Mutating a nanobody against a bacterial DUF427 domain-containing protein

The target is a bacterial DUF427 domain-containing protein: MSKPRLQPGPDHPITITPTGGRVTVTAGGTVVADTANALTLQEASYPPVQYIPLADVDRSLLTRSDKQTYCPYKGDAGYYSLPGAADAVWEYTDPYDAVAGIRGHVAFYPDKVELRIADRTAAG

The starting nanobody, numbered sequentially along its chain: EVQLVESGGGLVQPGRSLTLSCAASGFTISDLFMGWYRQAPGKQRELVAAIYDELIEYADSVKGRFTISRDNAKNSIYLQMNSLRPEDTALYYCAALDHYLPTEYWGQGTQVTVSS

Modelled complex:
């Protein structure tokens, strides 16, 4: 049994670039992550998503979940919960080659956390 | 208010056909990965057929017998099941997977029983 697999291309472009600024994630007033090493994943016409190195997340706040989802472009995603926010964090643990750069990174549902990207204030 | 609703299950004899339908409400399926999954008693849920844009995939056990299709105007997917076998007996689920902020939507399931 195989899962459907798609390659990014002109009809569905995916790019991964350094965010270039400080990214802070909080939940219920508690800092979950604070990093200068986030990646921005831009996919087709969708809003960009911040991928944060798992090493920069407060692992004491993460509870491993049995939830799994699948993306034909990225592979299987696993999940963590935060206090008061079930399955708030996803991770593509073995991403397909086209998105290999997000390996070791996690992302957060915007309705379950507050994510702030510091403006590059020297320019702004 | 987000729902997937399956229909078309039933009891059929081996060799017969059924068509399953899955109607979505509260969201639009046209850009989503859509799939039919099944779970037999005591077994893990398995992917049967999937459709995303022009890509269609089938489990090896159903290739040549089952056909998935999508009707975006009706916000629905279908599973045509031909040449049914007793081993196709399962609870069949419709699922929609959002690849952007990964979210799964699941229906309640429709029972298919193939019995001589």

All structures and binding outcomes here are computer predictions, judged by a model's scoring of the interface rather than by experiment.

Round 1. The starting nanobody is the first template, the design to which mutations are applied and compared. Its Ala50, in CDR2, only grazes target Pro4. What does Ala50→Val do?

Result: The mutation is predicted to be neutral, and the template keeps alanine. Valine sits more fully against Pro4, but the extra contact apparently adds little.

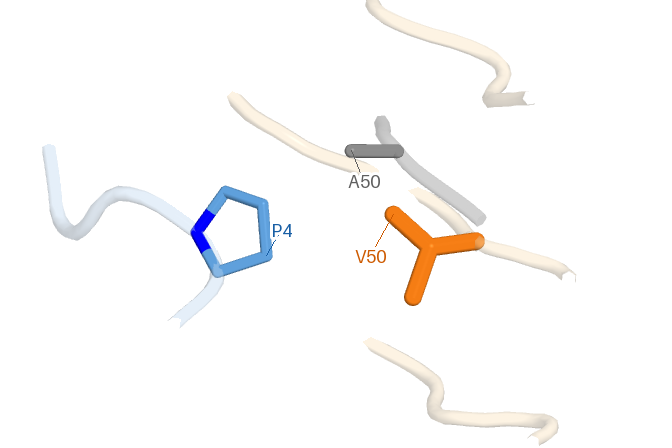
Ala50→Val beside target Pro4, with the old side chain gray, the new one orange and the target blue. Throughout, dashed lines are the polar contacts of just the one model drawn; the text counts only contacts that most of the models share.

Round 2. Framework residue positions aside, the binder's Ala59 in CDR2 has no steady contact, while Tyr100 in CDR3 lies against target Tyr46, Pro47 and Val49. How does Ala59→Leu with Tyr100→Lys fare?

Result: The pair is inferior by the score and is dropped. No reliable binding pose emerges. A charged lysine plausibly suits this nonpolar patch poorly, though Leu59 may contribute.

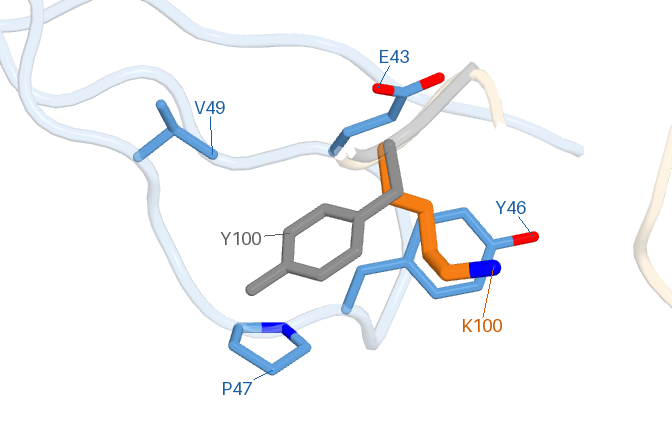
Tyr100→Lys with target Glu43, Tyr46, Pro47 and Val49.

Round 3. In CDR3, His99 touches target His12, Tyr46 and Cys71, and its backbone hydrogen-bonds to Lys74. The binder's Glu104 rests on target Thr69. What follows from His99→Glu with Glu104→Gln?

Result: This is predicted to be strongly deleterious, and the template stands. The binder cannot be placed confidently. Moving a negative charge along the loop may be costly, but the two effects cannot be separated.

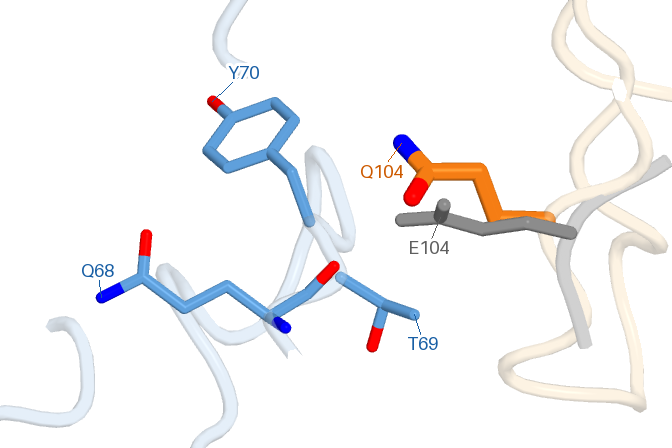
Glu104→Gln, laid onto the template's pose, with target Gln68, Thr69 and Tyr70.

Round 4. Thr103 in CDR3 just brushes target Tyr109. What is the effect of Thr103→Tyr?

Result: The variant is inferior by the score and is set aside. Its pose is uncertain, so contacts offer no explanation, though a bulky ring may be hard to accommodate here.

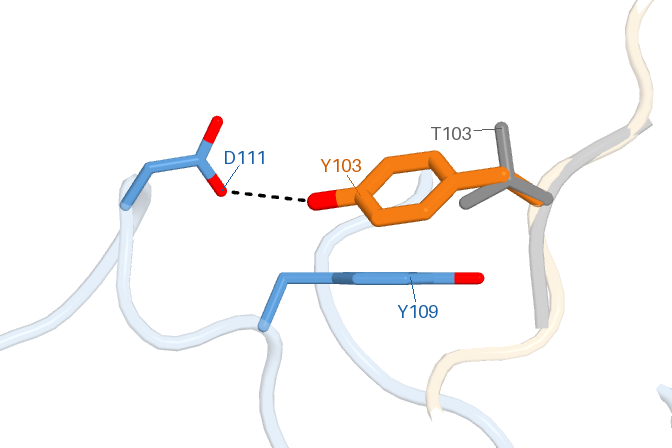
Thr103→Tyr near target Tyr109 and Asp111.

Round 5. The binder's Tyr100 covers target Tyr46, Pro47 and Val49, and its Glu104 meets target Thr69. What happens with Tyr100→Met and Glu104→Ser?

Result: The pair is far inferior by the score and is discarded. There is no dependable pose. Flexible methionine may replace a flat ring poorly, serine may lack glutamate's reach, or both.

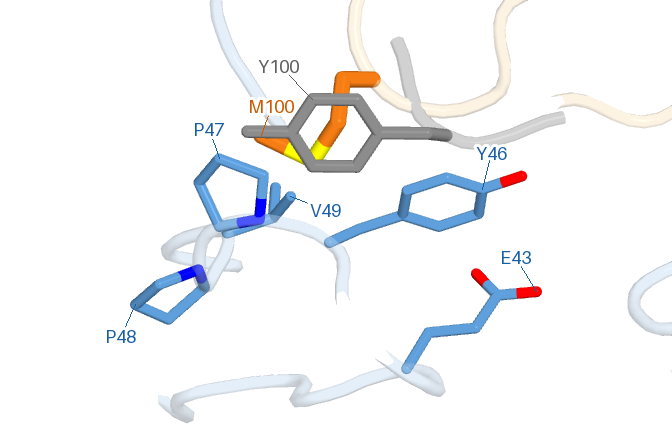
Tyr100→Met with target Tyr46, Pro47, Pro48 and Val49.

Round 6. In CDR3, Leu97 lightly touches target Tyr70, and Leu101 nestles against target Trp90, Tyr109 and Pro110. How do Leu97→Lys and Leu101→Phe compare with the template?

Result: Together they are predicted to be strongly deleterious, so both leucines stay. The binding geometry is unresolved. The new charge or the larger ring could be responsible.

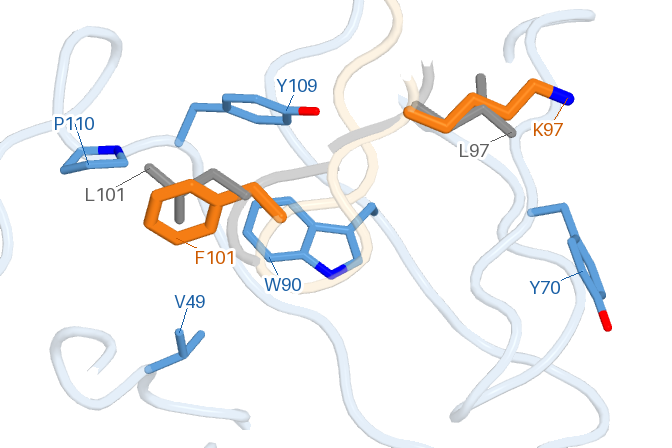
Leu97→Lys and Leu101→Phe with target Val49, Tyr70, Trp90, Tyr109 and Pro110.

Round 7. Pro102 in CDR3 lies on target Trp90, and its backbone hydrogen-bonds to target Tyr79 and Tyr109. What does Pro102→Ala do?

Result: It is predicted to be deleterious, and proline stays. No trustworthy pose is found. Alanine retains the backbone carbonyl, so the loss probably reflects the packing or stiffness of the proline ring.

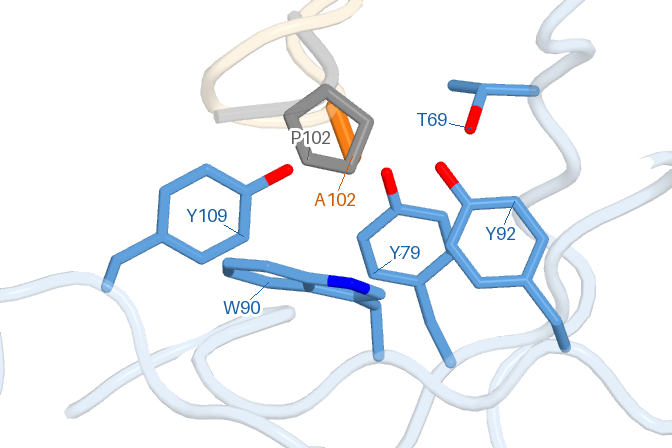
Pro102→Ala, laid onto the template's pose, with target Tyr79, Trp90, Tyr92 and Tyr109.

Round 8. Leu55 in CDR2 contacts target Leu6, and the binder's Tyr100 contacts target Tyr46, Pro47 and Val49. What comes of Leu55→Asp with Tyr100→Leu?

Result: By the score this variant is far inferior, and it is dropped. Its placement is unreliable. The result fits a preference for tyrosine at position 100, although each replacement so far has come with a second mutation.

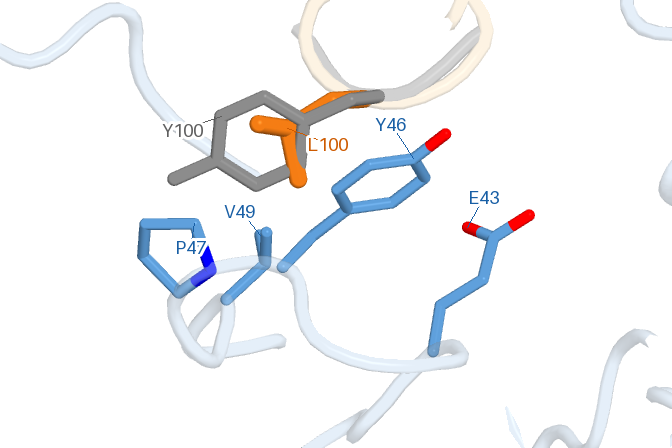
Tyr100→Leu with target Glu43, Tyr46, Pro47 and Val49.

Round 9. The binder's Leu101 sits among target Trp90, Tyr109 and Pro110. How does Leu101→Trp fare alone?

Result: A strongly deleterious effect is predicted, and leucine remains. The complex has no well-defined arrangement. Tryptophan is also hydrophobic, so size or shape is the likely problem.

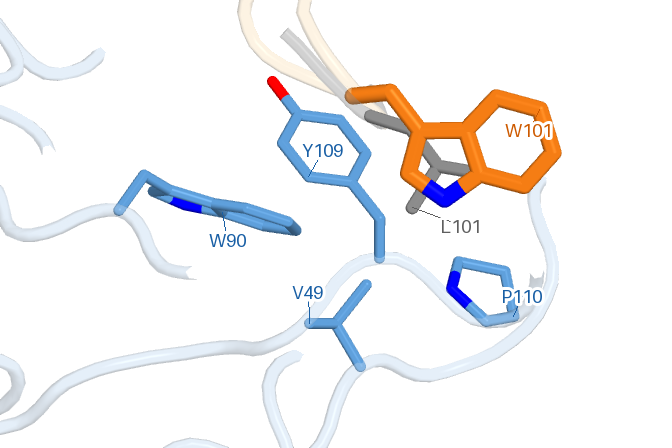
Leu101→Trp with target Val49, Trp90, Tyr109 and Pro110.

Round 10. The binder's Leu55 touches target Leu6. Its His99 touches target His12, Tyr46 and Cys71, with a backbone hydrogen bond to Lys74. What do Leu55→His and His99→Thr do?

Result: The pair is far superior by the score and becomes the template. His55 still touches Leu6. Thr99 keeps the backbone bond, lies against target Cys71 and Tyr73, and hydrogen-bonds to target Glu43. A small hydroxyl-bearing residue may fit better here, although neither mutation is tested alone. The gain comes despite binder Glu54 now lying near the like-charged target Asp11.

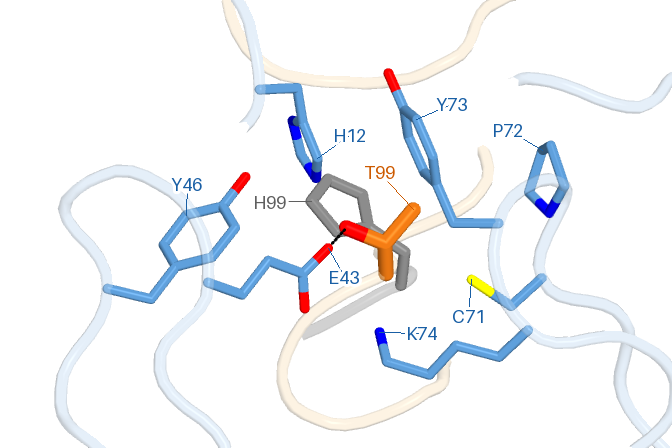
His99→Thr with target His12, Glu43, Tyr46, Cys71, Tyr73 and Lys74.

Round 11. In this template, Glu104 rests on target Thr69 and hydrogen-bonds to the backbone of target Tyr70. What is the effect of Glu104→His?

Result: It is predicted to be strongly deleterious, so glutamate stays. Histidine still touches Thr69 but loses the hydrogen bond, which a carboxylate is well suited to accept. That loss probably outweighs any relief from binder Glu54 parting from target Asp11.

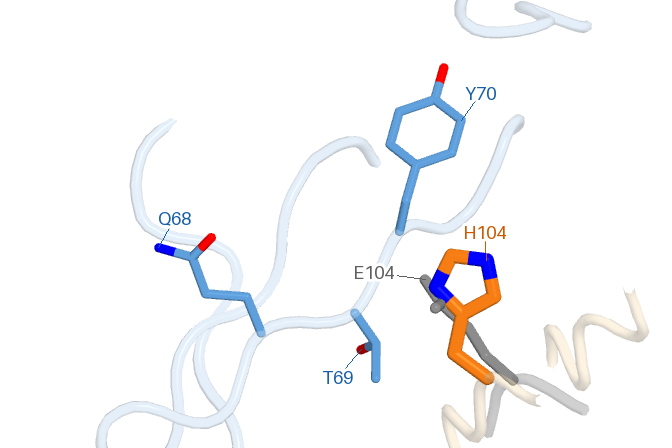
Glu104→His with target Gln68, Thr69 and Tyr70.

Round 12. Tyr52 in CDR2 contacts target Leu6, His12 and Tyr73 and hydrogen-bonds to His12. The binder's Thr99 bonds to target Glu43 and Lys74 and touches Cys71 and Tyr73. What follows from Tyr52→Arg with Thr99→His?

Result: The variant is far inferior by the score and is not kept. Arg52 hydrogen-bonds to His12 and Tyr73 but gives up packing against Leu6 and Tyr73. His99 loses the Glu43 bond and the Cys71 and Tyr73 contacts. Either set of losses could explain the drop.

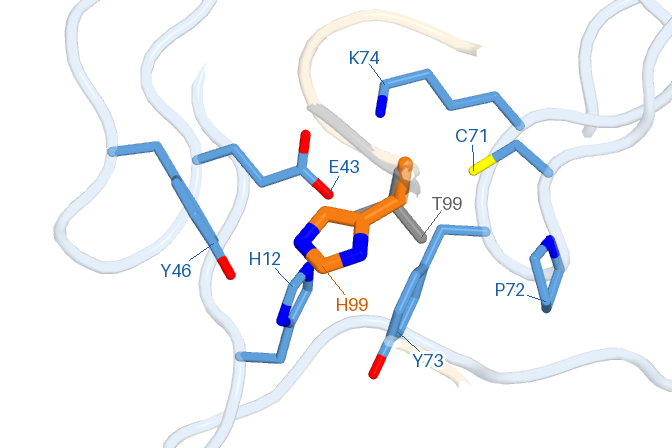
Thr99→His with target His12, Glu43, Tyr46, Cys71, Tyr73 and Lys74.

Round 13. The binder's Tyr52 touches target Leu6, His12 and Tyr73 and bonds to His12, while its Thr103 now has no steady partner. How do Tyr52→Phe and Thr103→Asp fare?

Result: They are predicted to be beneficial, and both enter the template. Phe52 keeps the ring's packing without the hydrogen bond, suggesting that the hydroxyl is dispensable. Asp103 forms a salt bridge with target Lys67, a plausible but unproven source of the gain.

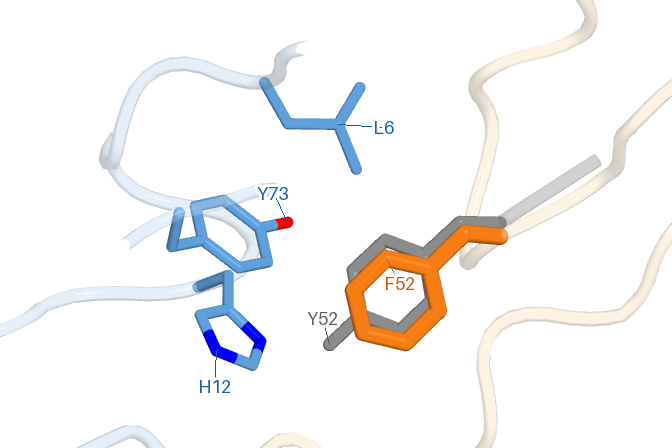
Tyr52→Phe with target Leu6, His12 and Tyr73.

Round 14. Phe33 in CDR1 lies against target Pro4, Leu6 and Pro72. What does Phe33→Val do?

Result: This mutation is far superior by the score and is carried forward. Valine retains only Pro72, and binder Thr99 loses its bond to target Glu43. In the framework, however, Tyr37 now meets target Pro4, while Leu47 touches target Lys3 and forms a backbone-to-backbone hydrogen bond with target Ser2. The smaller side chain seems to let the target's N-terminal segment settle against the framework.

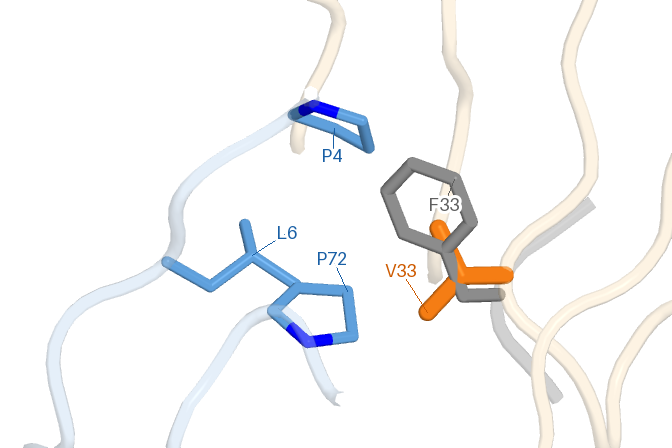
Phe33→Val with target Pro4, Leu6 and Pro72.

Round 15. Glu57 in CDR2 hydrogen-bonds to the backbone of target Arg5, and binder Leu101 contacts target Trp90, Tyr109 and Pro110. What comes of Glu57→Thr with Leu101→Ile?

Result: The pair is predicted to be strongly deleterious and is discarded. Thr57 makes no lasting contact, and Ile101 loses Pro110. Shorter reach at 57 or altered branching at 101 may be responsible, and an added bond from binder Leu47 to target Ser2 does not compensate.

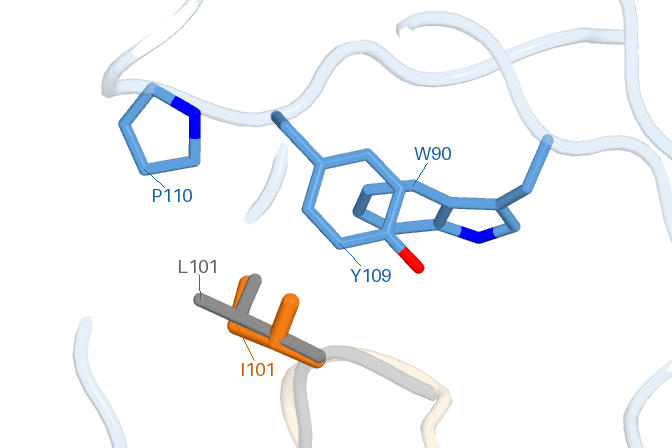
Leu101→Ile with target Trp90, Tyr109 and Pro110.

Round 16. The binder's Tyr100 covers target Tyr46, Pro47 and Val49. Its Pro102 touches target Trp90 and Tyr92, with backbone bonds to Tyr79 and Tyr109. What happens with Tyr100→Met and Pro102→Val?

Result: The score rates this far inferior, leaving the template unchanged. No pose is convincing. Removing both rings may cost the loop its packing and its shape.

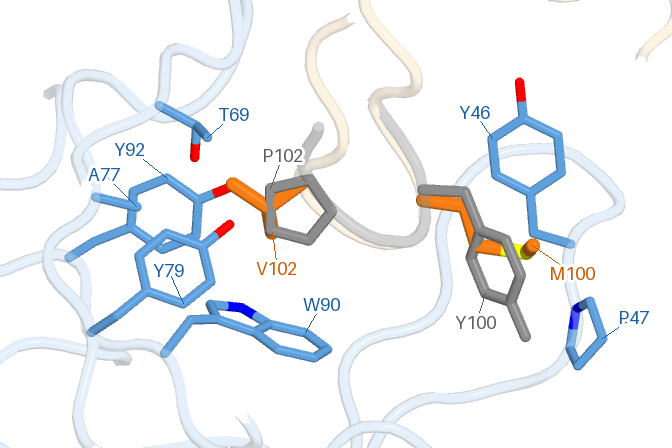
Tyr100→Met and Pro102→Val with target Tyr46, Pro47, Tyr79, Trp90 and Tyr92.

Round 17. Tyr58 in CDR2 has no stable contact, while binder Pro102 meets target Tyr79, Trp90, Tyr92 and Tyr109. How do Tyr58→Lys and Pro102→Tyr fare?

Result: They are predicted to be strongly deleterious, and neither is kept. The binder's position is uncertain. Losing proline is the likelier cause given round 7, but Lys58 cannot be excluded.

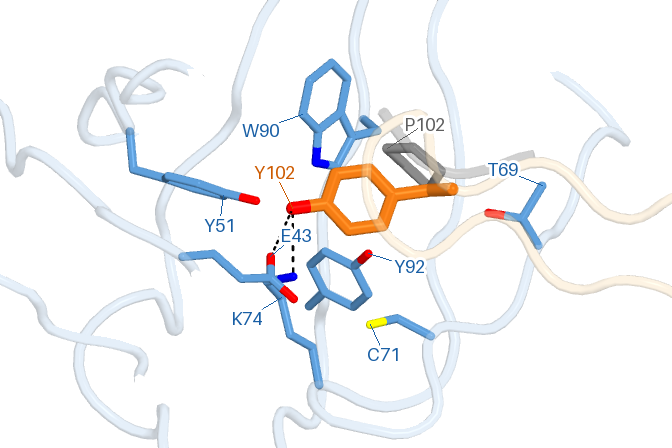
Pro102→Tyr with target Thr69, Cys71, Lys74, Trp90 and Tyr92.

Round 18. Neither Ile29 in CDR1 nor Asp53 in CDR2 touches the target consistently. What do Ile29→Val and Asp53→Arg do?

Result: The pair is superior by the score and joins the template. Val29 still has no steady contact, but Arg53 lies against target His12 and hydrogen-bonds to it and to the backbone of target Asp11. Binder Pro102 gains a backbone bond to target Thr69 while losing Tyr92 and Tyr109. Arginine's reach and positive charge near Asp11 plausibly help, though its effect is not isolated.

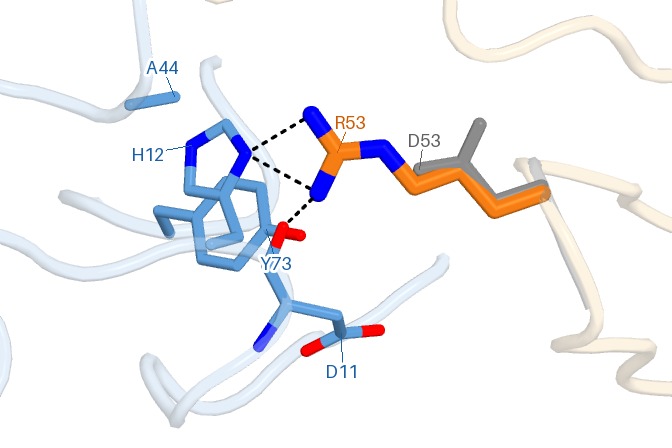
Asp53→Arg with target Asp11, His12, Ala44 and Tyr73.

The best design carries Ile29→Val, Phe33→Val, Tyr52→Phe, Asp53→Arg, Leu55→His, His99→Thr and Thr103→Asp. It is far superior to the start by the score, and its interface is confidently predicted.

Its sequence is: EVQLVESGGGLVQPGRSLTLSCAASGFTVSDLVMGWYRQAPGKQRELVAAIFREHIEYADSVKGRFTISRDNAKNSIYLQMNSLRPEDTALYYCAALDTYLPDEYWGQGTQVTVSS

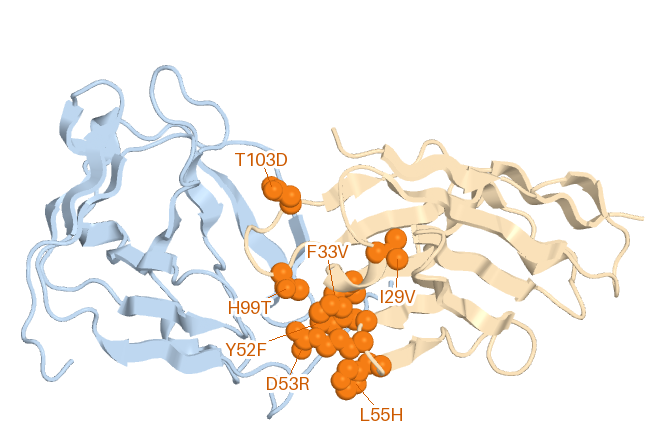
The final complex, with the target pale blue, the binder pale orange and side chains that differ from the start as orange spheres.

Against this target, the predictions favor a CDR3 that keeps Tyr100 on target Tyr46, Pro47 and Val49, Leu101 among target Trp90, Tyr109 and Pro110, Pro102 on target Trp90, and Glu104 bonded to the backbone of target Tyr70. Every variant altering these positions scores lower, although Tyr100 is never changed alone. Beside them, paired mutations point to small polar residues. In the final model, Thr99 hydrogen-bonds to target Tyr46 and Lys74, and Asp103 to target Tyr109.

Elsewhere, the predictions favor a small hydrophobic residue at binder position 33, with framework Tyr37 and Leu47 engaging the target's N-terminus. In CDR2, again on paired evidence, they favor an aromatic ring at 52, arginine at 53 and histidine at 55, facing target Leu6, Asp11 and His12, with Glu57 reaching the backbone of target Arg5. They argue against bulky aromatics at 33, 101 and 103, and against giving up the proline at 102 or the carboxylate at 104.